The starting design is an antibody Fv modelled against a glutaredoxin from an unclassified Mesorhizobium. Its heavy chain sits against two target loops, while its light chain reaches across neighbouring loops and helices. Every structure and outcome here is computed, and no binding has been measured.

Target sequence: MRKIEIYGRQGCTPCANAKKFCAEHGFNFVYRDVIEDPQARAEMLARNPKATTVPQIFIGDTLVGGYAELSGRPLNELQQMIGE

Starting design: VH: EVQLQESGPSLVKPSQTLSLTCSVTGDSITRNYWSWIRKFPGNKLEYMGYISKKGHTYYHPSLKSRISITRDTSKNQYYLQLNSVTTEDTATYYCARYDFEYWGQGTSVTVSS VL: DIVLTQSPATLSVTPGDSVSLSCRASQSVGNHLHWYQQKSHESPRLLIKYTNELASGIPSRFSGSGSGTDFTLSINSVETEDFGMYFCQQEDLDFYTFGGGTKLEIK

The two are predicted to dock like this:
Amino acid sequence: MRKIEIYGRQGCTPCANAKKFCAEHGFNFVYRDVIEDPQARAEMLARNPKATTVPQIFIGDTLVGGYAELSGRPLNELQQMIGE
Amino acid sequence: EVQLQESGPSLVKPSQTLSLTCSVTGDSITRNYWSWIRKFPGNKLEYMGYISKKGHTYYHPSLKSRISITRDTSKNQYYLQLNSVTTEDTATYYCARYDFEYWGQGTSVTVSS
Amino acid sequence: DIVLTQSPATLSVTPGDSVSLSCRASQSVGNHLHWYQQKSHESPRLLIKYTNELASGIPSRFSGSGSGTDFTLSINSVETEDFGMYFCQQEDLDFYTFGGGTKLEIK
Repeated sequence: MRKIEIYGRQGCTPCANAKKFCAEHGFNFVYRDVIEDPQARAEMLARNPKATTVPQIFIGDTLVGGYAELSGRPLNELQQMIGE
Repeated sequence: EVQLQESGPSLVKPSQTLSLTCSVTGDSITRNYWSWIRKFPGNKLEYMGYISKKGHTYYHPSLKSRISITRDTSKNQYYLQLNSVTTEDTATYYCARYDFEYWGQGTSVTVSS
Repeated sequence: DIVLTQSPATLSVTPGDSVSLSCRASQSVGNHLHWYQQKSHESPRLLIKYTNELASGIPSRFSGSGSGTDFTLSINSVETEDFGMYFCQQEDLDFYTFGGGTKLEIK
């Protein structure tokens, strides 16, 4: 079972929407603050060197993208990516 | 209500250090990020940098060798220091919360001999 | 570096006119584009965040649209209090960039 990881920061509306989307659908997630946690920032950039914005959302090792990409996927595809 | 107020000198000589204070009321400086922005003659805005809730700083690369942003949490203030100023640093300086919904009134700084 | 180009530099209108202000980015910024108003002797005021999200307390005559590299701020029926400077601003993780501004002035 793969987890959703959301790299984000305070004051980021799409970051908050991603968390809300996951909570509303019962998806477990981990939130990483890339401003206050330098290791999270380094990890995010290692996983997606092209990242210039937040959120950066992963399911397991797969980059989903930002909030638009997360919320625009059919729920059955997201559930398959999580492995349930 | 969140309020920010800049203070400091209005005139600085070339090669000196510009030092500004932002006093914050209505919010704790440890609960948000806090920024410095400046507006040049001709209405060009430049983002200078921020200090985070835990005190991590980010500086615009063009300023990184001369800028320092610090804070004093007991006074609920944060500070800008800009070293080795030139006349090109003449601007109105603003402090602002990270989301840019609250700004200080701005303080005009002239760099001149 | 991302460059934001605002056009026109100056827009002269009569109160009651509807106007559109353009901001073009040198590379895609997704929807991470924000708009500010600055009147004479005032601090900038956030109008629109994330392309089309109206900031708190901003009148509904303001709206934003666009994506990627092309963005528009629209003012439906300009009021006398709307004259001043308008700036777009892109947000990336480390680099916030402002456009050069559009001056909205009375005709």

Numbering runs sequentially along each chain rather than following an antibody scheme. Binder residues are marked heavy or light, and all others belong to the target.

Initially, heavy CDR-H1 and CDR-H3 hydrogen bond to Gln10, and CDR-H2 gathers around Ile35 and Glu36. Light Tyr50 rests on Thr13 and Pro14, light Leu93 lies against Arg41 and Met44, and light Glu91 and light Asp94 form salt bridges with Arg9 and Arg41, respectively. Each variant is compared with the parent sequence, meaning the best design so far.

## Heavy 33 and light 30

What happens with heavy Tyr33→Ile and light Gly30→Phe? The variant is a better predicted binder and becomes the parent sequence. In CDR-H1, the smaller isoleucine keeps tyrosine's packing on Gln10 and Ile35 but leaves Glu36. In CDR-L1, phenylalanine grazes Thr52 and Thr53, where glycine had no steady contact. Light Leu93 also trades Arg41 for Ala51 and Thr52, so a snugger light-chain fit may contribute.

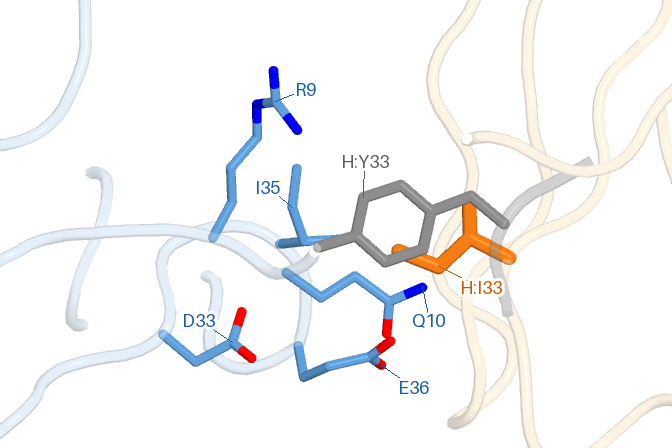
Heavy Tyr33→Ile near the target's Gln10, Ile35 and Glu36, with the old side chain gray, the new one orange and target residues blue. Here and below, any dashes link polar atoms that lie close in one sampled model; some don't hold up in repeat predictions, and the text doesn't count them.

## Around Arg9 and Gln10

How do heavy Ile33→Arg, heavy His56→Tyr and light Asp92→Gly fare? Predicted affinity is higher, and all three carry forward. Heavy Arg33 replaces packing with hydrogen bonds to Gln10, despite approaching the like-charged Arg9. Heavy Tyr56 still covers Glu36 and Pro38 but loses histidine's hydrogen bond. Light position 92, which only brushed Thr52, now bonds to Arg9 through its backbone, perhaps helped by glycine's flexibility.

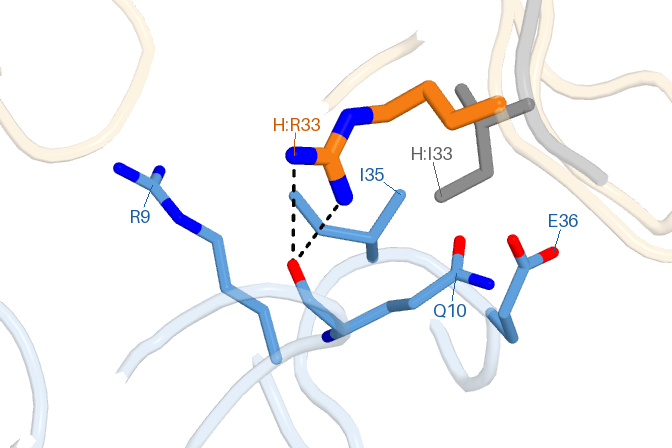
Heavy Ile33→Arg beside the target's Arg9, Gln10 and Ile35.

## Light 31, 93 and 95

What about light Asn31→Val, Leu93→Ile and Phe95→Thr? The modelled interaction gets stronger, making this the parent sequence. In CDR-L3, light Ile93 keeps leucine's backbone bonds and exchanges packing on Arg41 for Ala51 and Thr53, suggesting that its branching suits this patch. Light Val31 newly skims Pro14, while neither residue at light 95 makes steady contact. Light His32 and light Glu53 also gain hydrogen bonds, to Val54 and Thr13.

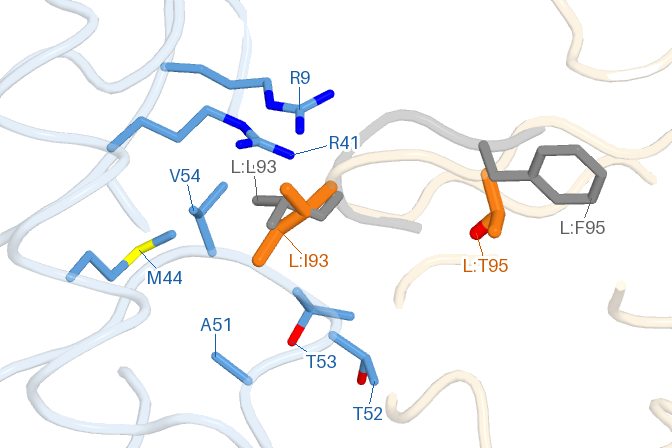
Light Leu93→Ile and Phe95→Thr, with the target's Met44, Ala51, Thr52 and Thr53.

## Light 53 and 92

Where do light Glu53→Leu and Gly92→Arg lead? Predicted binding is much weaker, with no reliable pose to inspect. Leucine cannot reproduce glutamate's hydrogen bond to Thr13, and arginine adds bulk and positive charge where glycine's backbone met Arg9. Either could be responsible.

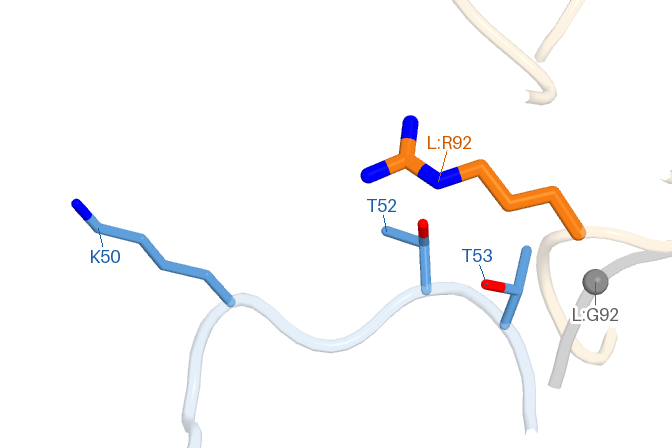
Light Gly92→Arg overlaid on the parent's pose, near the target's Lys50, Thr52 and Thr53.

## Heavy 53 and light 93

Do heavy Lys53→Arg and light Ile93→Leu matter? Predicted affinity is about the same, and the parent sequence stays. The arginine adds salt bridges to Asp33 and Glu36 but gives up lysine's packing on Gln10. The leucine regains Arg41 and loses Ala51 and Thr53. These effects may cancel, or both may be small.

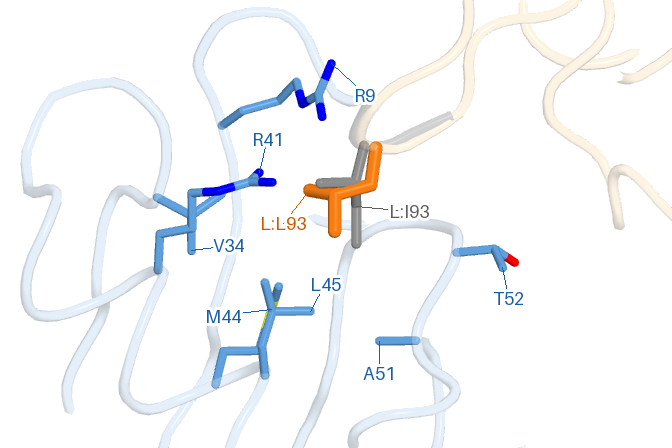
Light Ile93→Leu among the target's Arg41, Met44, Ala51 and Thr52.

## Heavy 31, 33 and 98

What follows from heavy Arg31→Asn, Arg33→Asp and Tyr98→Leu? The variant scores level with the parent sequence and is not kept. All three positions lose contact with Gln10, and heavy Leu98 only grazes Arg9. Heavy Asp33 swaps one like-charged neighbour, Arg9, for another, Glu36. Heavy Lys53 gains a bond to Gln10, but the contacts do not explain why the losses cost so little.

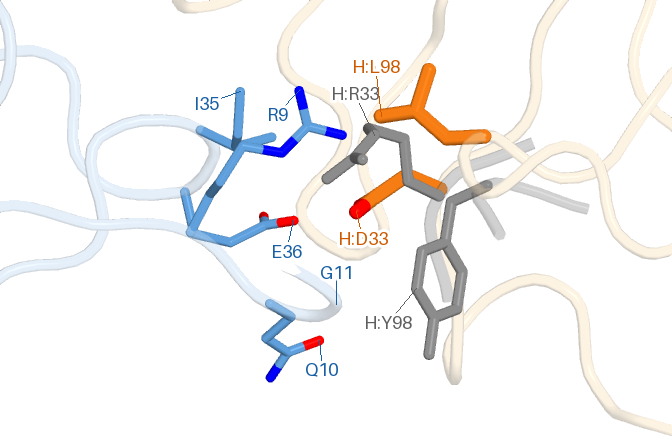
Heavy Arg33→Asp and Tyr98→Leu near the target's Arg9, Gln10 and Glu36.

## Heavy 50 with light 49 and 92

How does the design respond to heavy Tyr50→Thr, light Lys49→Leu and light Gly92→Phe? It is a far poorer predicted binder, with no dependable placement. Threonine may be too short to reach Ile35 as tyrosine did, and light Lys49, in the framework, had no steady contact to lose. As with arginine earlier, a large side chain at light 92 may crowd the backbone's approach to Arg9.

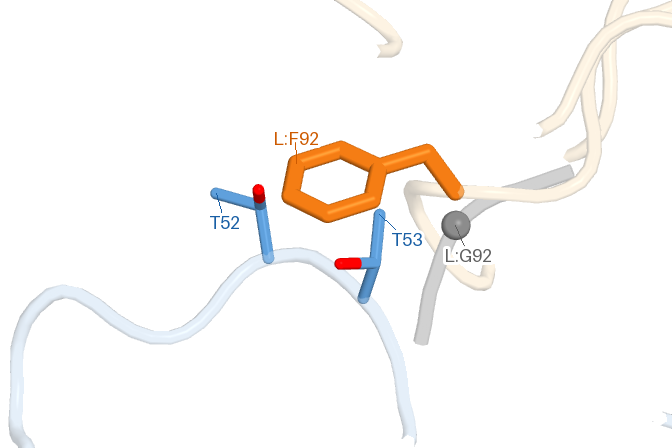
Light Gly92→Phe superimposed on the parent's pose, beside the target's Thr52 and Thr53.

## Rings in CDR-H2 and CDR-L3

What do heavy Ser52→Trp, heavy Lys54→Phe and light Ile93→His do? Predicted affinity is far lower, and the pose is uncertain. Both heavy residues had hydrogen bonded to Glu36, and bulky rings could disrupt that fit. Histidine also brings a polar ring to the Met44 and Ala51 patch that isoleucine covered.

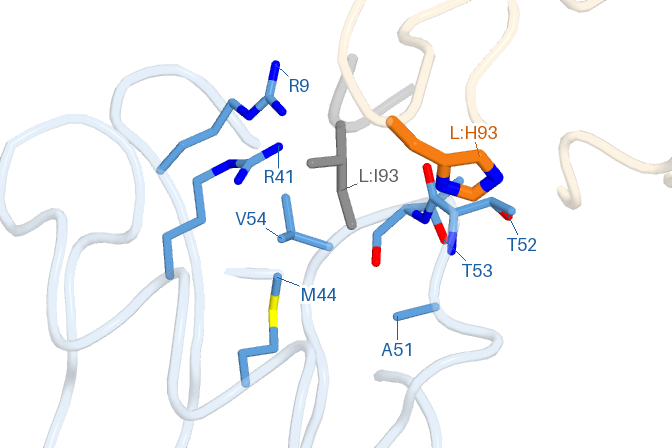
Light Ile93→His laid onto the parent's pose, near the target's Met44, Ala51 and Thr52.

## Heavy 52 and light 53

What is the effect of heavy Ser52→His with light Glu53→Gln? The modelled interaction gets much weaker. Both new residues preserve the old hydrogen bonds, to Glu36 and Thr13 respectively. However, heavy Tyr50 leaves Ile35, and heavy Arg31 and heavy Lys53 leave Gln10. Histidine may be displacing its neighbours, which would fit the earlier result with tryptophan.

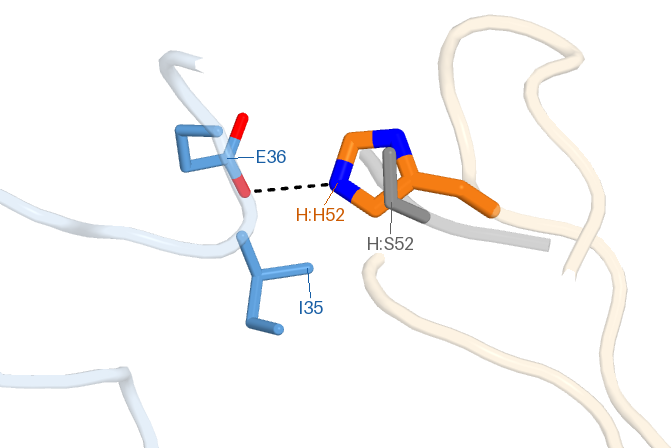
Heavy Ser52→His next to the target's Ile35 and Glu36.

## Heavy 31 and light 93

How do heavy Arg31→Tyr and light Ile93→Thr compare? They score far below the parent sequence. Heavy position 31 keeps its backbone bond to Gln10. Light Thr93 adds a hydrogen bond to Thr52 but loses Arg9, Met44, Ala51 and Thr53. A small polar side chain seems a poor replacement for that hydrophobic coverage.

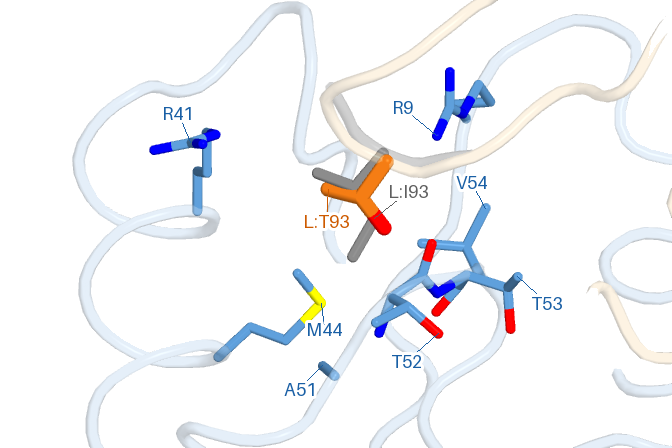
Light Ile93→Thr with the target's Arg9, Met44, Ala51 and Thr52.

## Heavy 50 and 98

What comes of heavy Tyr50→Lys and Tyr98→Asp? Predicted binding is stronger, and this becomes the parent sequence. In CDR-H3, heavy Asp98 trades packing on Gln10 and Gly11 for a salt bridge with Arg9. Heavy Lys50 keeps the Ile35 contact, although its charge lies near Arg9, and heavy Tyr58 gains a bond to Val34's backbone. The salt bridge is a plausible cause, though the substitutions are not tested separately.

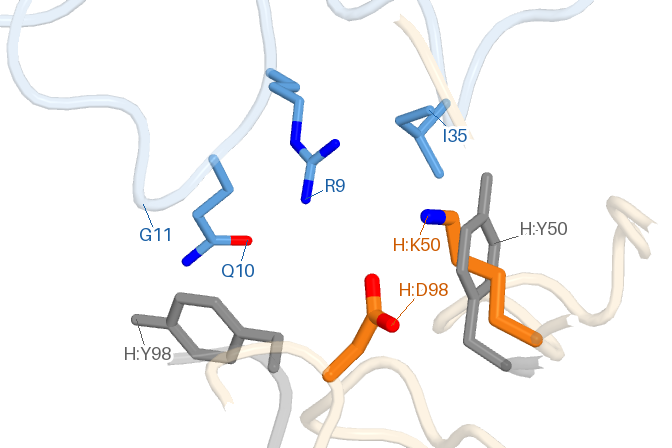
Heavy Tyr98→Asp and Tyr50→Lys around the target's Arg9, Gln10 and Ile35.

## Heavy 33 and 58 with light 50

What happens with heavy Arg33→Leu, heavy Tyr58→Trp and light Tyr50→Ser? Predicted affinity is much lower. Heavy Leu33 packs on Gln10 without arginine's hydrogen bond. Heavy Trp58 lacks tyrosine's hydroxyl and loses the bonds to the Val34 and Ile35 backbone. In CDR-L2, serine hardly reaches Thr13 and Pro14, which the ring had covered along with Cys12. These losses probably add up.

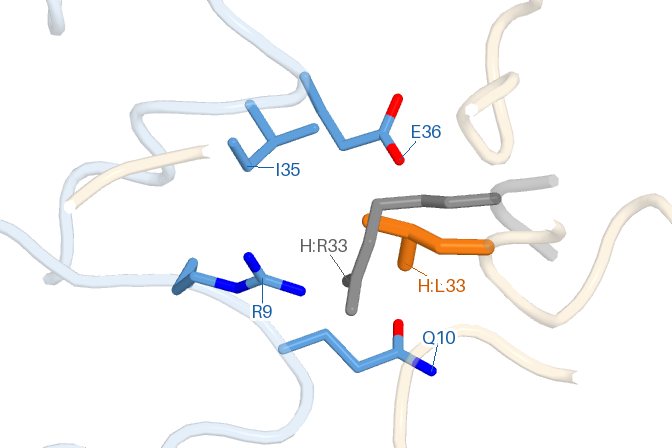
Heavy Arg33→Leu beside the target's Arg9, Gln10 and Ile35.

## Heavy 53 and light 32

How does heavy Lys53→Arg fare alongside light His32→Tyr? The variant is a poorer predicted binder. Arginine again bridges to Asp33 and Glu36, and tyrosine keeps histidine's contacts while adding packing on Pro14 and Val54. Yet heavy Asp98 loses Arg9, which pairs with light Glu91 instead. That rearrangement may outweigh the local gains.

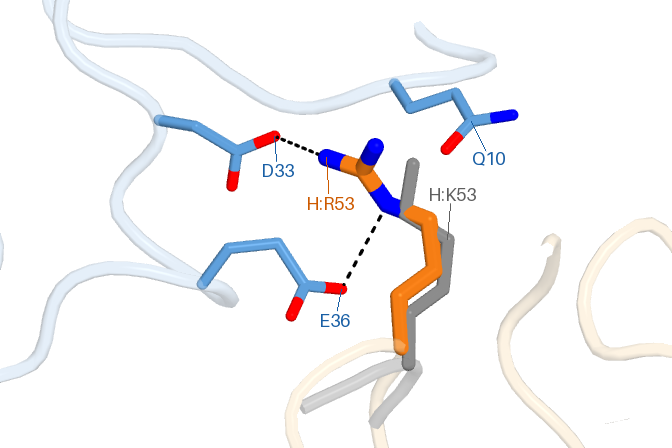
Heavy Lys53→Arg facing the target's Gln10, Asp33 and Glu36.

## Across the light-chain loops

Where do light Phe30→Ser, Tyr50→Asp and Asp94→Gln take the design? Predicted binding is far weaker. Light Ser30 still touches Thr53. Light Asp50 hydrogen bonds to Thr13 but abandons Cys12 and Pro14, and neutral light Gln94 loses the Arg41 salt bridge. Heavy Asp98 also releases Arg9, so losing both charge pairs likely contributes.

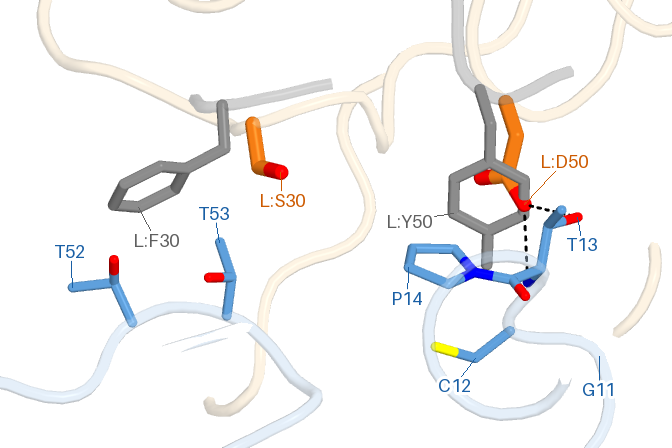
Light Tyr50→Asp and Phe30→Ser near the target's Cys12, Thr13, Pro14 and Thr53.

## Light 32 and 93

What about light His32→Gln with light Ile93→Thr? The variant scores far below the parent sequence and has no trustworthy pose. Histidine had rested on Thr53 and bonded to Val54's backbone, while isoleucine covered the adjoining patch. Threonine at light 93 now appears in two large predicted losses, which casts suspicion on it without clearing glutamine.

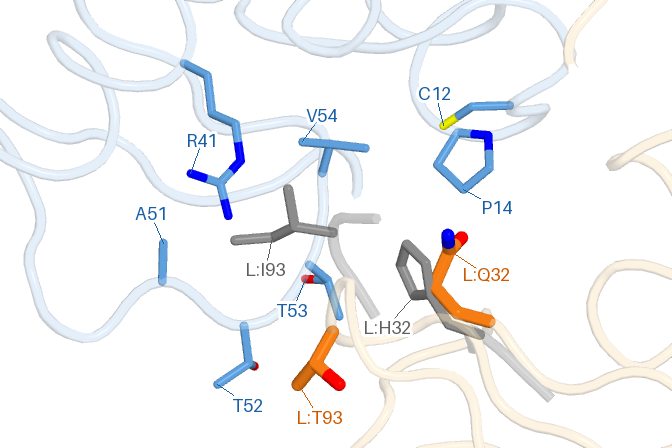
Light Ile93→Thr and His32→Gln overlaid on the parent's pose, near the target's Ala51, Thr52, Thr53 and Val54.

## Heavy 53 and light 29

What do heavy Lys53→Tyr and light Val29→Ala bring? The modelled interaction gets far weaker. Tyrosine stays against Glu36 but loses the Gln10 hydrogen bond and removes a positive charge from an acidic neighbourhood. Alanine drops valine's faint contact with Thr53. Arg9 again switches from heavy Asp98 to light Glu91, which may compound the loss.

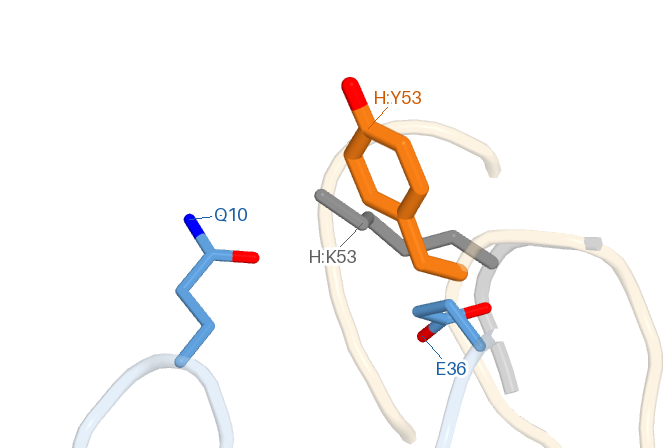
Heavy Lys53→Tyr beside the target's Gln10 and Glu36.

## Heavy 33 and light 50

How do heavy Arg33→Lys and light Tyr50→Thr perform? The variant is a much poorer predicted binder. Lysine keeps the bond to Gln10's backbone but leaves Ile35. Threonine bonds to Thr13 and still meets Pro14, but misses Cys12. Arg9 once more passes from heavy Asp98 to light Glu91. All three smaller replacements at light 50 accompany large predicted losses, suggesting that the ring matters.

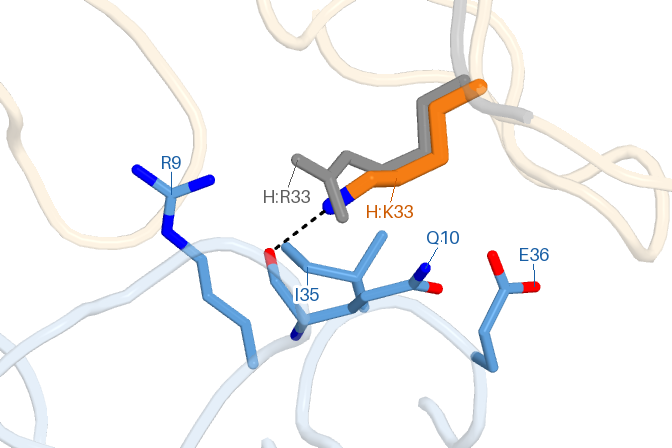
Heavy Arg33→Lys near the target's Arg9, Gln10 and Ile35.

## Light 92 and 94

What results from light Gly92→Leu and Asp94→Tyr? Predicted affinity is far lower, and no convincing pose emerges. Tyrosine cannot form aspartate's salt bridge with Arg41. Leucine adds bulk where glycine lightly touched Arg9 and Thr52, so crowding is again possible.

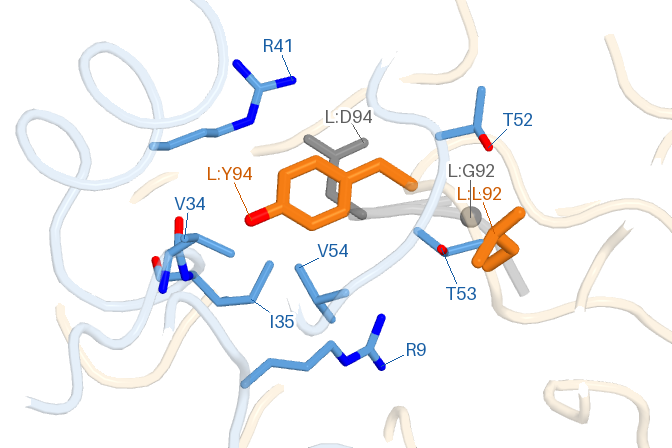
Light Asp94→Tyr and Gly92→Leu laid onto the parent's pose, with the target's Arg9, Arg41 and Thr52.

## What this target wants

The best design is the variant that introduced heavy Lys50 and heavy Asp98. It also carries heavy Arg33 and Tyr56, and light Phe30, Val31, Gly92, Ile93 and Thr95. Its predicted binding is far stronger than the starting design's, and its interface is modelled with confidence.

Final design: VH: EVQLQESGPSLVKPSQTLSLTCSVTGDSITRNRWSWIRKFPGNKLEYMGKISKKGYTYYHPSLKSRISITRDTSKNQYYLQLNSVTTEDTATYYCARDDFEYWGQGTSVTVSS VL: DIVLTQSPATLSVTPGDSVSLSCRASQSVFVHLHWYQQKSHESPRLLIKYTNELASGIPSRFSGSGSGTDFTLSINSVETEDFGMYFCQQEGIDTYTFGGGTKLEIK

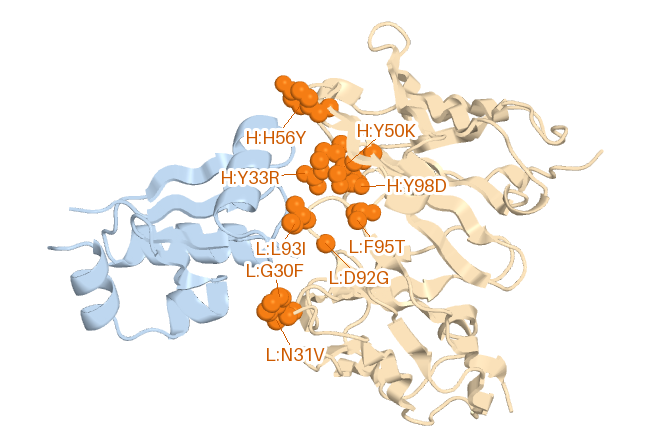
The whole final complex, with the target pale blue, the binder pale orange and side chains that differ from the start as orange spheres.

Because substitutions always come in groups, these lessons are inferences. The predictions favor acidic partners for two target arginines: heavy Asp98 for Arg9 and light Asp94 for Arg41. Every variant seen to break the first pair scores below its parent, even when light Glu91 takes over.

Around Gln10 and Glu36, they favor a small hydrogen-bonding residue at heavy 52 and a positive one at heavy 53, with heavy Tyr58's hydroxyl reaching the backbone of Val34 and Ile35. Heavy 33 is less clear-cut, since the variant with aspartate there holds level with its parent.

On the light chain, the predictions favor an aromatic ring at 50 over Cys12, Thr13 and Pro14, histidine at 32 beside Thr53 and Val54, and isoleucine or leucine at 93 against Met44 and Thr52. They disfavor bulk at light 92 or heavy 52, polar side chains at light 93, and small ones at light 50.